Scientist: The surface this binder covers is a patch of strands and loops on a type II toxin-antitoxin system PemK/MazF family toxin from Planctomycetia.

The target sequence is MKLQRGDVVFLRFPFSDGTGSKVRPAVVVQSDRDNQRLESTIVVSITGNTRLVGKEPGHILVDVNTPEGKAAGLRFTSAVNTHGLFTLHTKLIEEHVGQLSPRLMAAVDATSKSGFVSEKTGK

The starting minibinder is QPLADLPPEERARQEAENERIANYIVEQLRDIPGLSPADLEELKRKALEALAKGDKEGAEQVAVEILKRRGQDPIYIRLVRKEVKRLV

A model of the two together, with the target as the first chain:
């Protein structure tokens, strides 16, 4: 599978205690250049729990009743959780199911930059 | 192997293993949209019932049937089945 930034995938997320994994959807956020040269990629998790959308800035709605949500390839309206960021070996990616629109990816980028602003010297 | 066919001392070990397997299967479905706490309780109960008969495939199938009943993506259902098979 050739990965591109914005791809919506199903992948195996290892449990933190090492006892196994579970399959969940995620969005590829690593650059296309790095995806082509590295054996790992960077993803943000997708959750079925949409209660935090509009309440937490890091939760971005993917509404499957819209054209851009349908393009994501998900069956249920979900949220991208930009705080659930993982670097994972590409062998853990099982299926490509769609892609986020440029608008949704811009929202992902905006909340990811907001999450990293505190690490830099202030403005 | 069915629990009823095991010596008493081996039965306790197998029951603990069945509990671990059932919990692993439940974790595959926890927090999936459209599932209720009752669905997870049904899953654990029926998975343990199948495992008690030595029916690992039946335990896996309980999860698949619940996901289908709730209209989950067939791709996702296949991947969950594959993940469960790694341990069952």
């Amino acid at each position: 599978m050739k990965l591109q930034r914005g791809d919506v995938v199903f992948l195996r997320f290892p449990f933190s205690d090492g006892t196994g994994s579970k399959v969940r959807p995620a969005v590829v956020v690593q650059s296309d250049r790095d995806n082509q040269r590295l054996e790992s990629t960077i993803v943000v998790s997708i959750t079925g729990n949409t209660r935090l959308v509009g309440k937490e800035p890091g939760h971005i709605l993917v509404d499957v009743n819209t054209p851009e949500g349908k393009a994501a390839g998900l069956r249920f309206t979900s949220a991208v959780n930009t705080h659930g960021l993982f670097t994972l070996h590409t062998k853990l990616i099982e299926e490509h199911v769609g892609q986020l629109s440029p608008r949704l990816m811009a929202a992902v980028d905006a909340t990811s930059k907001s999450g990293f602003v505190s690490e830099k010297t202030g403005k | 192997q069915p629990l009823a066919d095991l010596p008493p001392e081996e039965r306790a070990r197998q029951e603990a293993e069945n509990e671990r397997i059932a919990n692993y299967i439940v974790e595959q479905l926890r927090d999936i949209p459209g599932l209720s706490p009752a669905d997870l309780e049904e899953l654990k109960r029926k998975a343990l019932e199948a495992l008690a008969k030595g029916d690992k495939e039946g335990a896996e199938q309980v999860a698949v049937e619940i996901l289908k009943r709730r209209g989950q993506d067939p791709i996702y259902i296949r991947l969950v089945r594959k993940e469960v098979k790694r341990l069952v």

How do they meet?

Colleague: The binder's first helix and the following loop lie along the target's Phe15, Ser21 and Arg24. Its fourth helix covers the target's Phe10 and Val23, with charged residues around the edge. The structures are computed, and every effect described comes from a model's assessment of the predicted interface, with nothing measured.

Scientist: The first candidate has Tyr24Arg, in the binder's first helix. What happens?

Colleague: It is predicted to boost binding. The tyrosine rests against the target's Phe15 and Gly20 and hydrogen-bonds to the Ser21 backbone. Arginine keeps the Phe15 contact while forming a salt bridge with the target's Asp17 and a hydrogen bond with Thr19. Its long stem and charged tip seem to suit this partly aromatic, partly acidic loop, despite some contacts lost along the fourth helix. This becomes the best design so far.

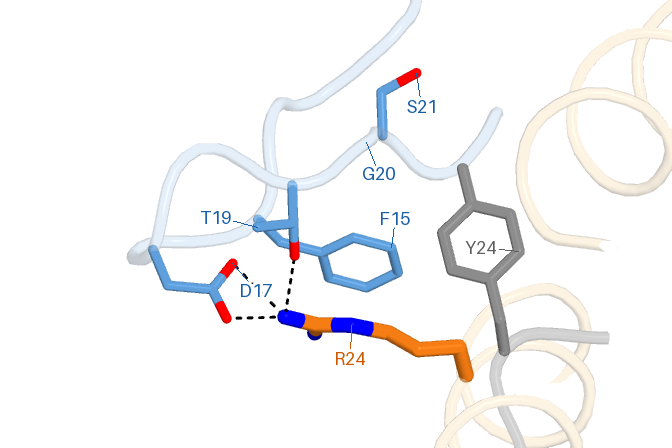
Tyr24Arg beside the target's Phe15, Asp17, Thr19, Gly20 and Ser21, with the old side chain gray, the new one orange and target residues blue. The close-ups each come from a single predicted structure, whose polar contacts are dashed; the text follows the consensus of the predictions, so the two can differ.

Scientist: What about adding Gln72Phe, in the loop before the fourth helix?

Colleague: That edit is predicted to diminish binding, so glutamine stays. Both side chains lie against the target's Phe76. Pairing aromatic rings brings no new partner, and the contacts leave the decline unexplained.

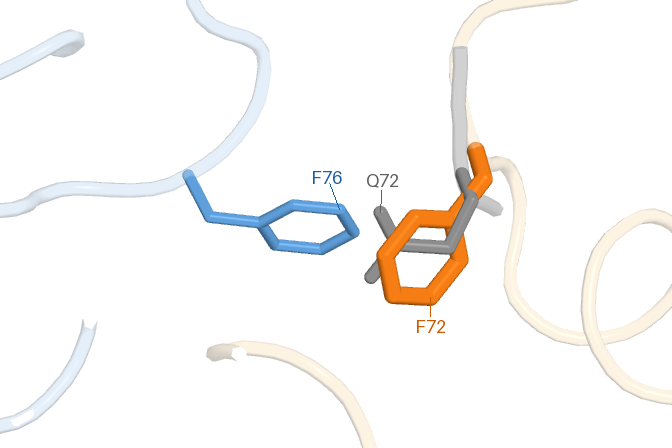
Gln72Phe beside the target's Phe76.

Scientist: And Pro33Ala, in the loop after the first helix, with Arg78Lys in the fourth?

Colleague: Together they diminish predicted binding and are set aside. Proline fits against the target's Gly48 and Phe76, whereas alanine only grazes Arg75 and Phe76. Lysine preserves the salt bridge to the target's Glu95. The binder also settles differently, and its Arg24 loses Phe15, Asp17 and Thr19. Proline's rigidity may matter, but the two effects cannot be separated.

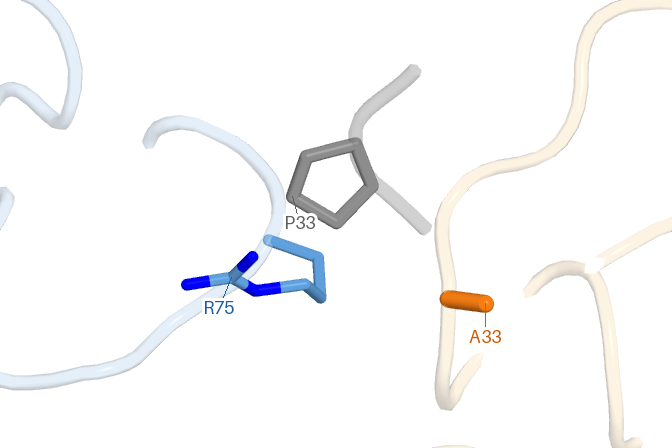
Pro33Ala near the target's Arg75, with the old binder laid onto the new pose.

Scientist: How does Glu83Phe fare, further along the fourth helix?

Colleague: It is predicted to diminish binding sharply and is dropped. Glutamate makes a salt bridge with the target's Arg12 and a hydrogen bond with Ser21. Phenylalanine touches Arg12 and Val23 but can make neither bond, so a bulky nonpolar ring probably suits this polar edge poorly.

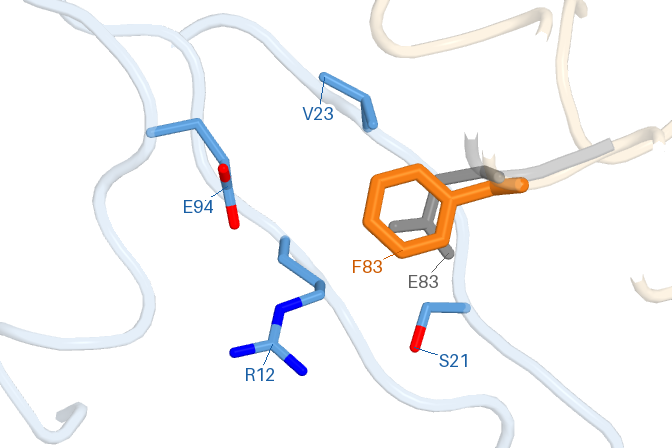
Glu83Phe among the target's Arg12, Ser21, Val23 and Glu94.

Scientist: What comes of Ile75Thr with Val80Ile, both in that helix?

Colleague: The pair is predicted to boost binding and carries forward. The smaller threonine gives up isoleucine's contact with the target's Phe10 but stays against Glu95, where a polar group may be more comfortable. Position 80 only brushes the target's Val23, before and after. The binder's Tyr76 gains contact with Pro25 and a hydrogen bond to the Val23 backbone, while its Glu83 loses the Arg12 salt bridge. Better seating of the tyrosine could explain the gain, though neither edit can be credited alone.

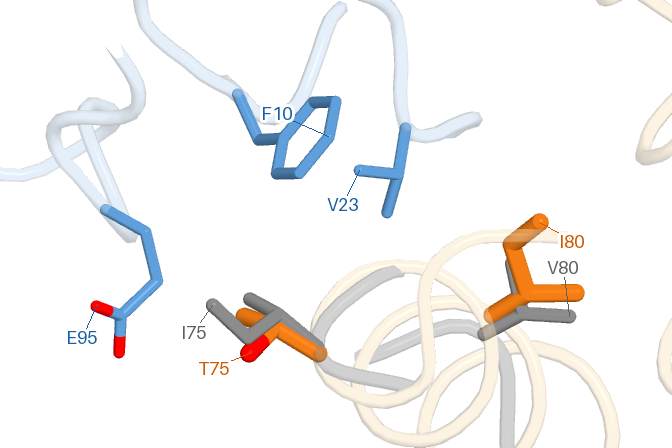
Ile75Thr and Val80Ile near the target's Phe10, Val23 and Glu95.

Scientist: Back in the loop, what does Pro33Lys do?

Colleague: Binding is predicted to diminish, and proline stays. Lysine still reaches the target's Gly48 and Phe76, but the binder's Asp31 loses its backbone hydrogen bond with Gly48, and its Tyr76 leaves Pro25. Salt bridges regained on the fourth helix do not compensate. Proline's ring may hold the loop in a useful shape.

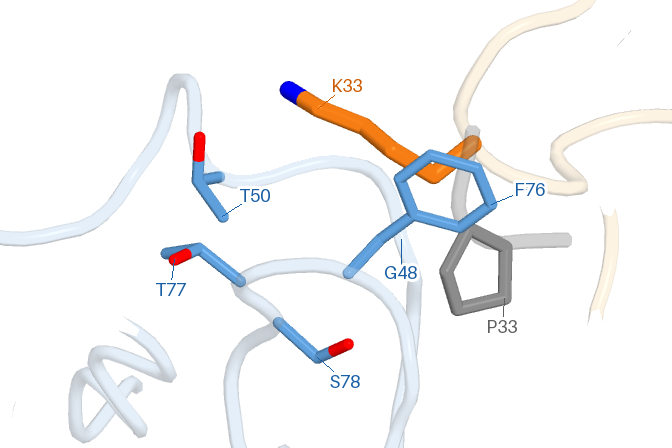
Pro33Lys near the target's Gly48, Thr50, Phe76, Thr77 and Ser78.

Scientist: Suppose the binder takes Arg24Pro and Gln72Phe together?

Colleague: That candidate is predicted to diminish binding greatly, so it goes no further. Proline scarcely reaches the target's Phe15, loses the bonds to Asp17 and Thr19, and could distort the helix. Phenylalanine again lies against the target's Phe76. Gln72Phe alone gives a smaller decline on an earlier design, suggesting that replacing the arginine adds to the damage.

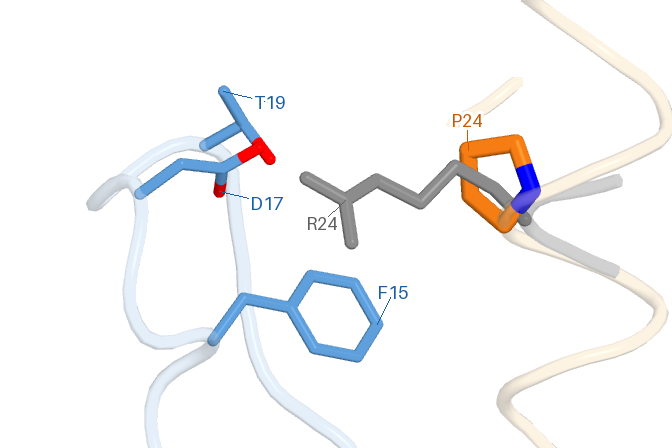
Arg24Pro beside the target's Phe15, Asp17 and Thr19.

Scientist: What about the loop edits Ile32Phe and Gly54Arg?

Colleague: Predicted binding diminishes steeply, and neither is kept. Phenylalanine lies against the target's Arg24 as isoleucine does, position 54 has no lasting target contact either way, and the binder's Tyr76 loses Pro25. The ring might crowd the interface, or replacing glycine might strain the binder's fold. The contacts do not settle which.

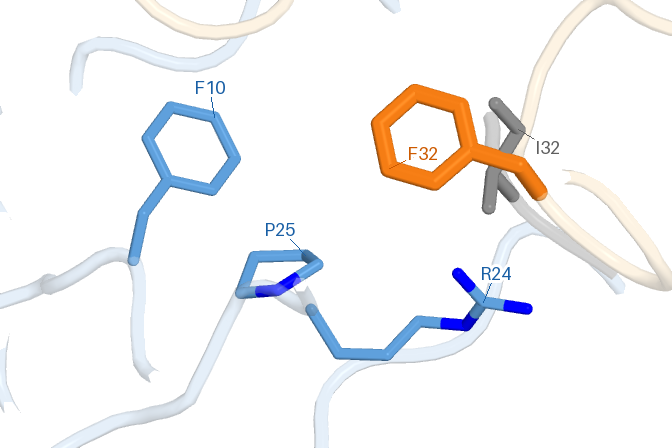
Ile32Phe near the target's Phe10, Arg24 and Pro25.

Scientist: Does Asp73Glu, just before the fourth helix, make a difference?

Colleague: It is predicted to diminish binding, so aspartate remains. Aspartate only skims the target's Phe10, Gly73 and Arg75, while the longer glutamate rests against Arg75 without a salt bridge. Closer contact does not explain the decline. Aspartate often caps the start of a helix, and glutamate may do that less well.

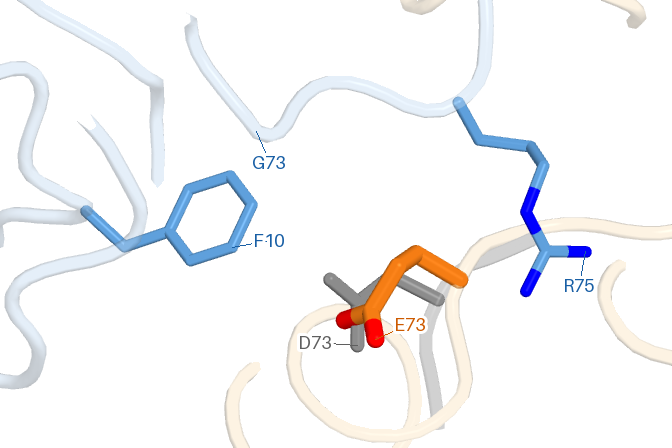
Asp73Glu near the target's Phe10, Gly73 and Arg75.

Scientist: And its neighbor, with Pro74Trp?

Colleague: This also diminishes predicted binding and is discarded. Proline lightly touches the target's Arg75, whereas tryptophan finds no consistent partner. The edit may sacrifice a good helix-starting residue for a ring with nothing to cover.

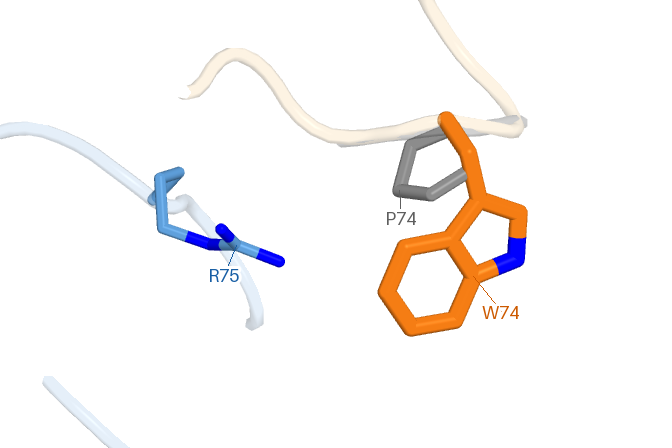
Pro74Trp near the target's Arg75.

Scientist: How does the binder's loop take Gln72Met?

Colleague: The prediction is diminished binding, leaving the best design so far unchanged. Methionine keeps the contact with the target's Phe76, but the binder's Tyr76 loses Pro25 and its Arg78 loses the Glu95 salt bridge. Both nonpolar replacements trail glutamine, so its polar end may be useful.

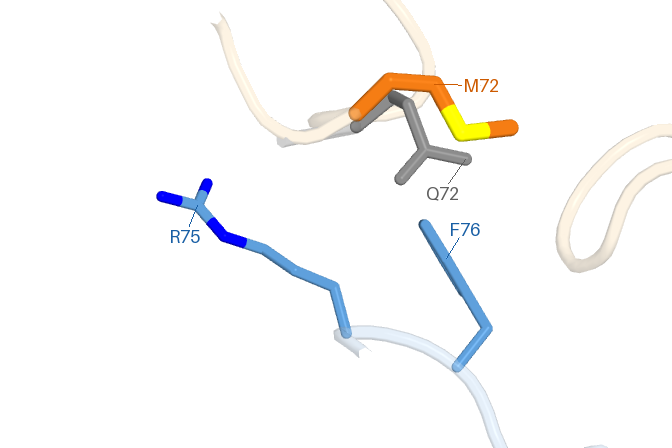
Gln72Met beside the target's Arg75 and Phe76.

Scientist: What follows from Ile32Glu in the loop with Tyr76Ile in the fourth helix?

Colleague: They are predicted to diminish binding severely and are left behind. Glutamate gains a salt bridge with the target's Arg24, yet the backbone of binder residues 27, 28 and 30 stops hydrogen-bonding to that arginine. At position 76, isoleucine retains the target's Phe10 but loses Val23 and Pro25. Either disruption could outweigh the new charge pairing.

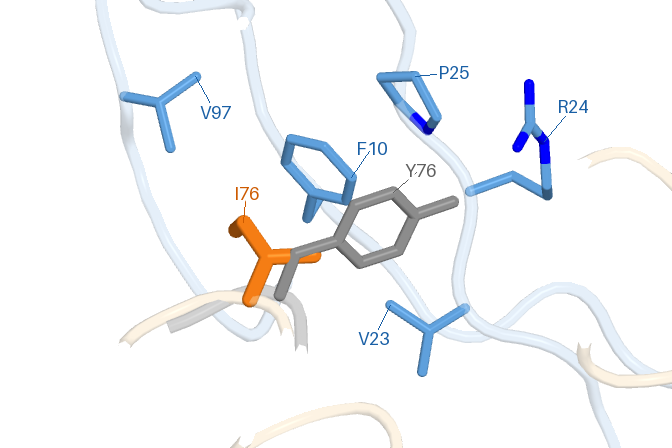
Tyr76Ile among the target's Phe10, Val23, Arg24, Pro25 and Val97.

Scientist: What about Gln28Met, in the first helix?

Colleague: Methionine is predicted to boost binding, giving a new best design so far. Glutamine touches the target's Lys22 and hydrogen-bonds to the backbone of Ser21 and Val23. Methionine trades these for contact with Phe15, keeping its own backbone bond to the target's Arg24. The binder's Arg24 also gains a hydrogen bond to the Thr19 backbone. Covering the aromatic ring with a flexible nonpolar chain seems worth the lost polar contacts.

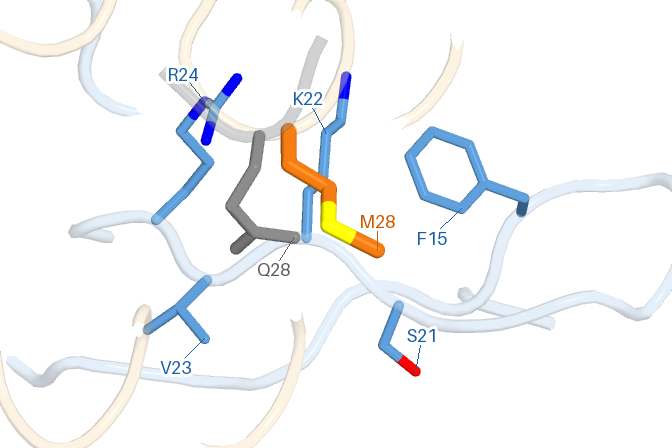
Gln28Met near the target's Phe15, Ser21, Lys22, Val23 and Arg24.

Scientist: And Tyr76Ile by itself on that design?

Colleague: Alone, it is predicted to diminish binding dramatically, so tyrosine stays. Tyrosine spans the target's Phe10, Val23 and Pro25 and hydrogen-bonds to the Val23 backbone. Isoleucine reaches only Phe10, and new contacts from binder residues 73, 75 and 80 do not make up for it. This spot appears to need the ring's reach, its hydroxyl, or both.

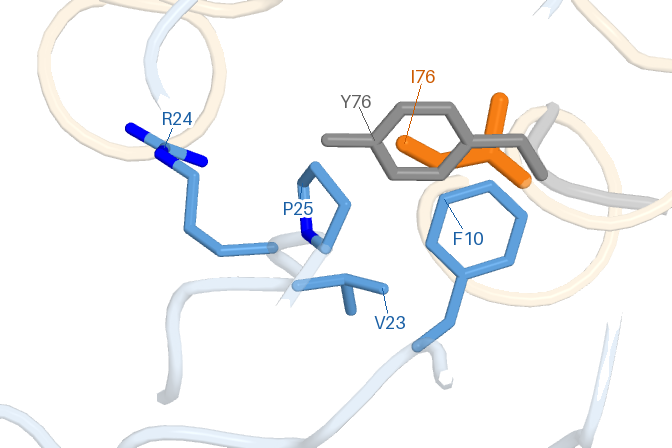
Tyr76Ile beside the target's Phe10, Val23, Arg24 and Pro25.

Scientist: Where does Ile32Ser lead, combined with Arg70Gln in the third helix?

Colleague: To diminished predicted binding, so both are dropped. Serine loses isoleucine's contact with the target's Arg24, and glutamine loses a faint one with Phe76. As in the Ile32Glu candidate, the binder's backbone bonds to Arg24 disappear. Isoleucine may help hold that arginine in place, although neither candidate isolates position 32.

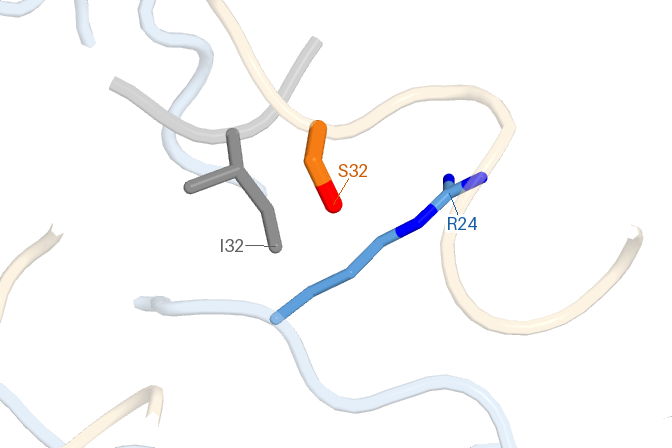
Ile32Ser beside the target's Arg24.

Scientist: What does Asp31Ile do in the same loop?

Colleague: It is predicted to diminish binding markedly, and aspartate is retained. Aspartate's backbone pairs with that of the target's Gly48. Isoleucine instead meets the target's Arg12 and Pro14 as the binder moves, and the backbone bonds to the target's Arg24 vanish. A branched nonpolar residue may disfavor the loop shape that supports those bonds.

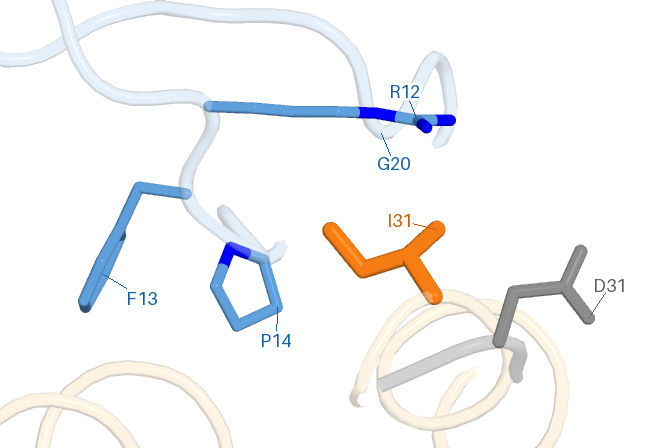
Asp31Ile near the target's Arg12, Phe13, Pro14 and Gly20, with the old binder laid onto the new pose.

Scientist: And Arg30Tyr with Asp31Thr, also in that loop?

Colleague: This pairing is predicted to diminish binding and is not adopted. Tyrosine keeps position 30's backbone bond to the target's Arg24, but the binder's Glu27 loses its own. Threonine merely brushes the target's Arg24 and Gly48, without the backbone pairing. Like isoleucine, it branches close to the backbone, which may be unhelpful here, though the tyrosine could contribute too.

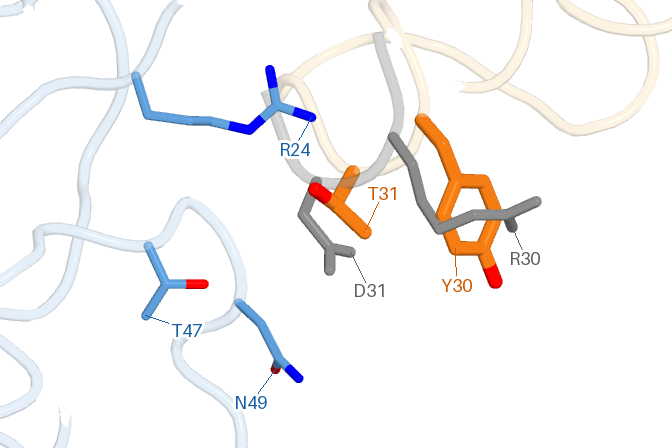
Asp31Thr and Arg30Tyr near the target's Arg24, Thr47 and Asn49.

Scientist: Which design comes out best overall?

Colleague: The one carrying Tyr24Arg, Gln28Met, Ile75Thr and Val80Ile. Together these are predicted to boost binding greatly over the start, with a confidently modelled interface.

Its sequence is QPLADLPPEERARQEAENERIANRIVEMLRDIPGLSPADLEELKRKALEALAKGDKEGAEQVAVEILKRRGQDPTYIRLIRKEVKRLV

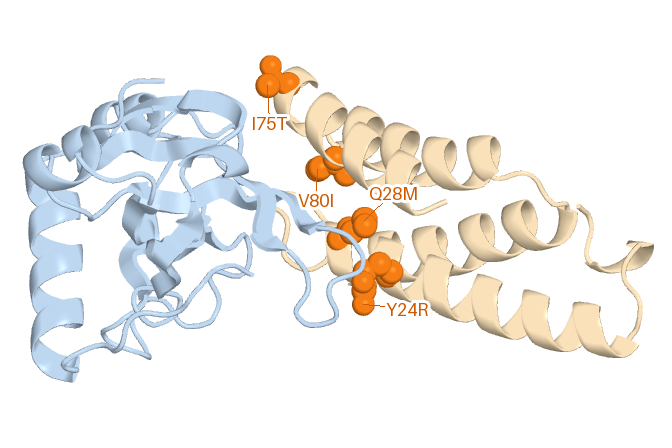
The final complex, with the target pale blue, the binder pale orange and side chains that differ from the start shown as orange spheres.

Scientist: So what does this target want from a binder?

Colleague: Along the first helix, the predictions favor arginine at binder position 24, reaching the target's Asp17 and Thr19, and methionine at 28, helping cover Phe15. They favor preserving the binder's Asp31, Ile32 and Pro33, a loop that appears to support backbone bonds to the target's Arg24 and Gly48.

On the fourth helix, they favor tyrosine at 76 across the target's Phe10, Val23 and Pro25, with the binder's Leu79 alongside, and Thr75 and Ile80 as a pair. At the edge, the favored design keeps Arg78 facing the target's Glu95 and Glu83 beside Arg12.

They disfavor shrinking the binder's Tyr76 to isoleucine, placing nonpolar side chains at 31, 72 or 83, and enlarging Asp73 or Pro74. Above all, they favor protecting the tyrosine's contacts and the loop's backbone bonds over adding a contact elsewhere.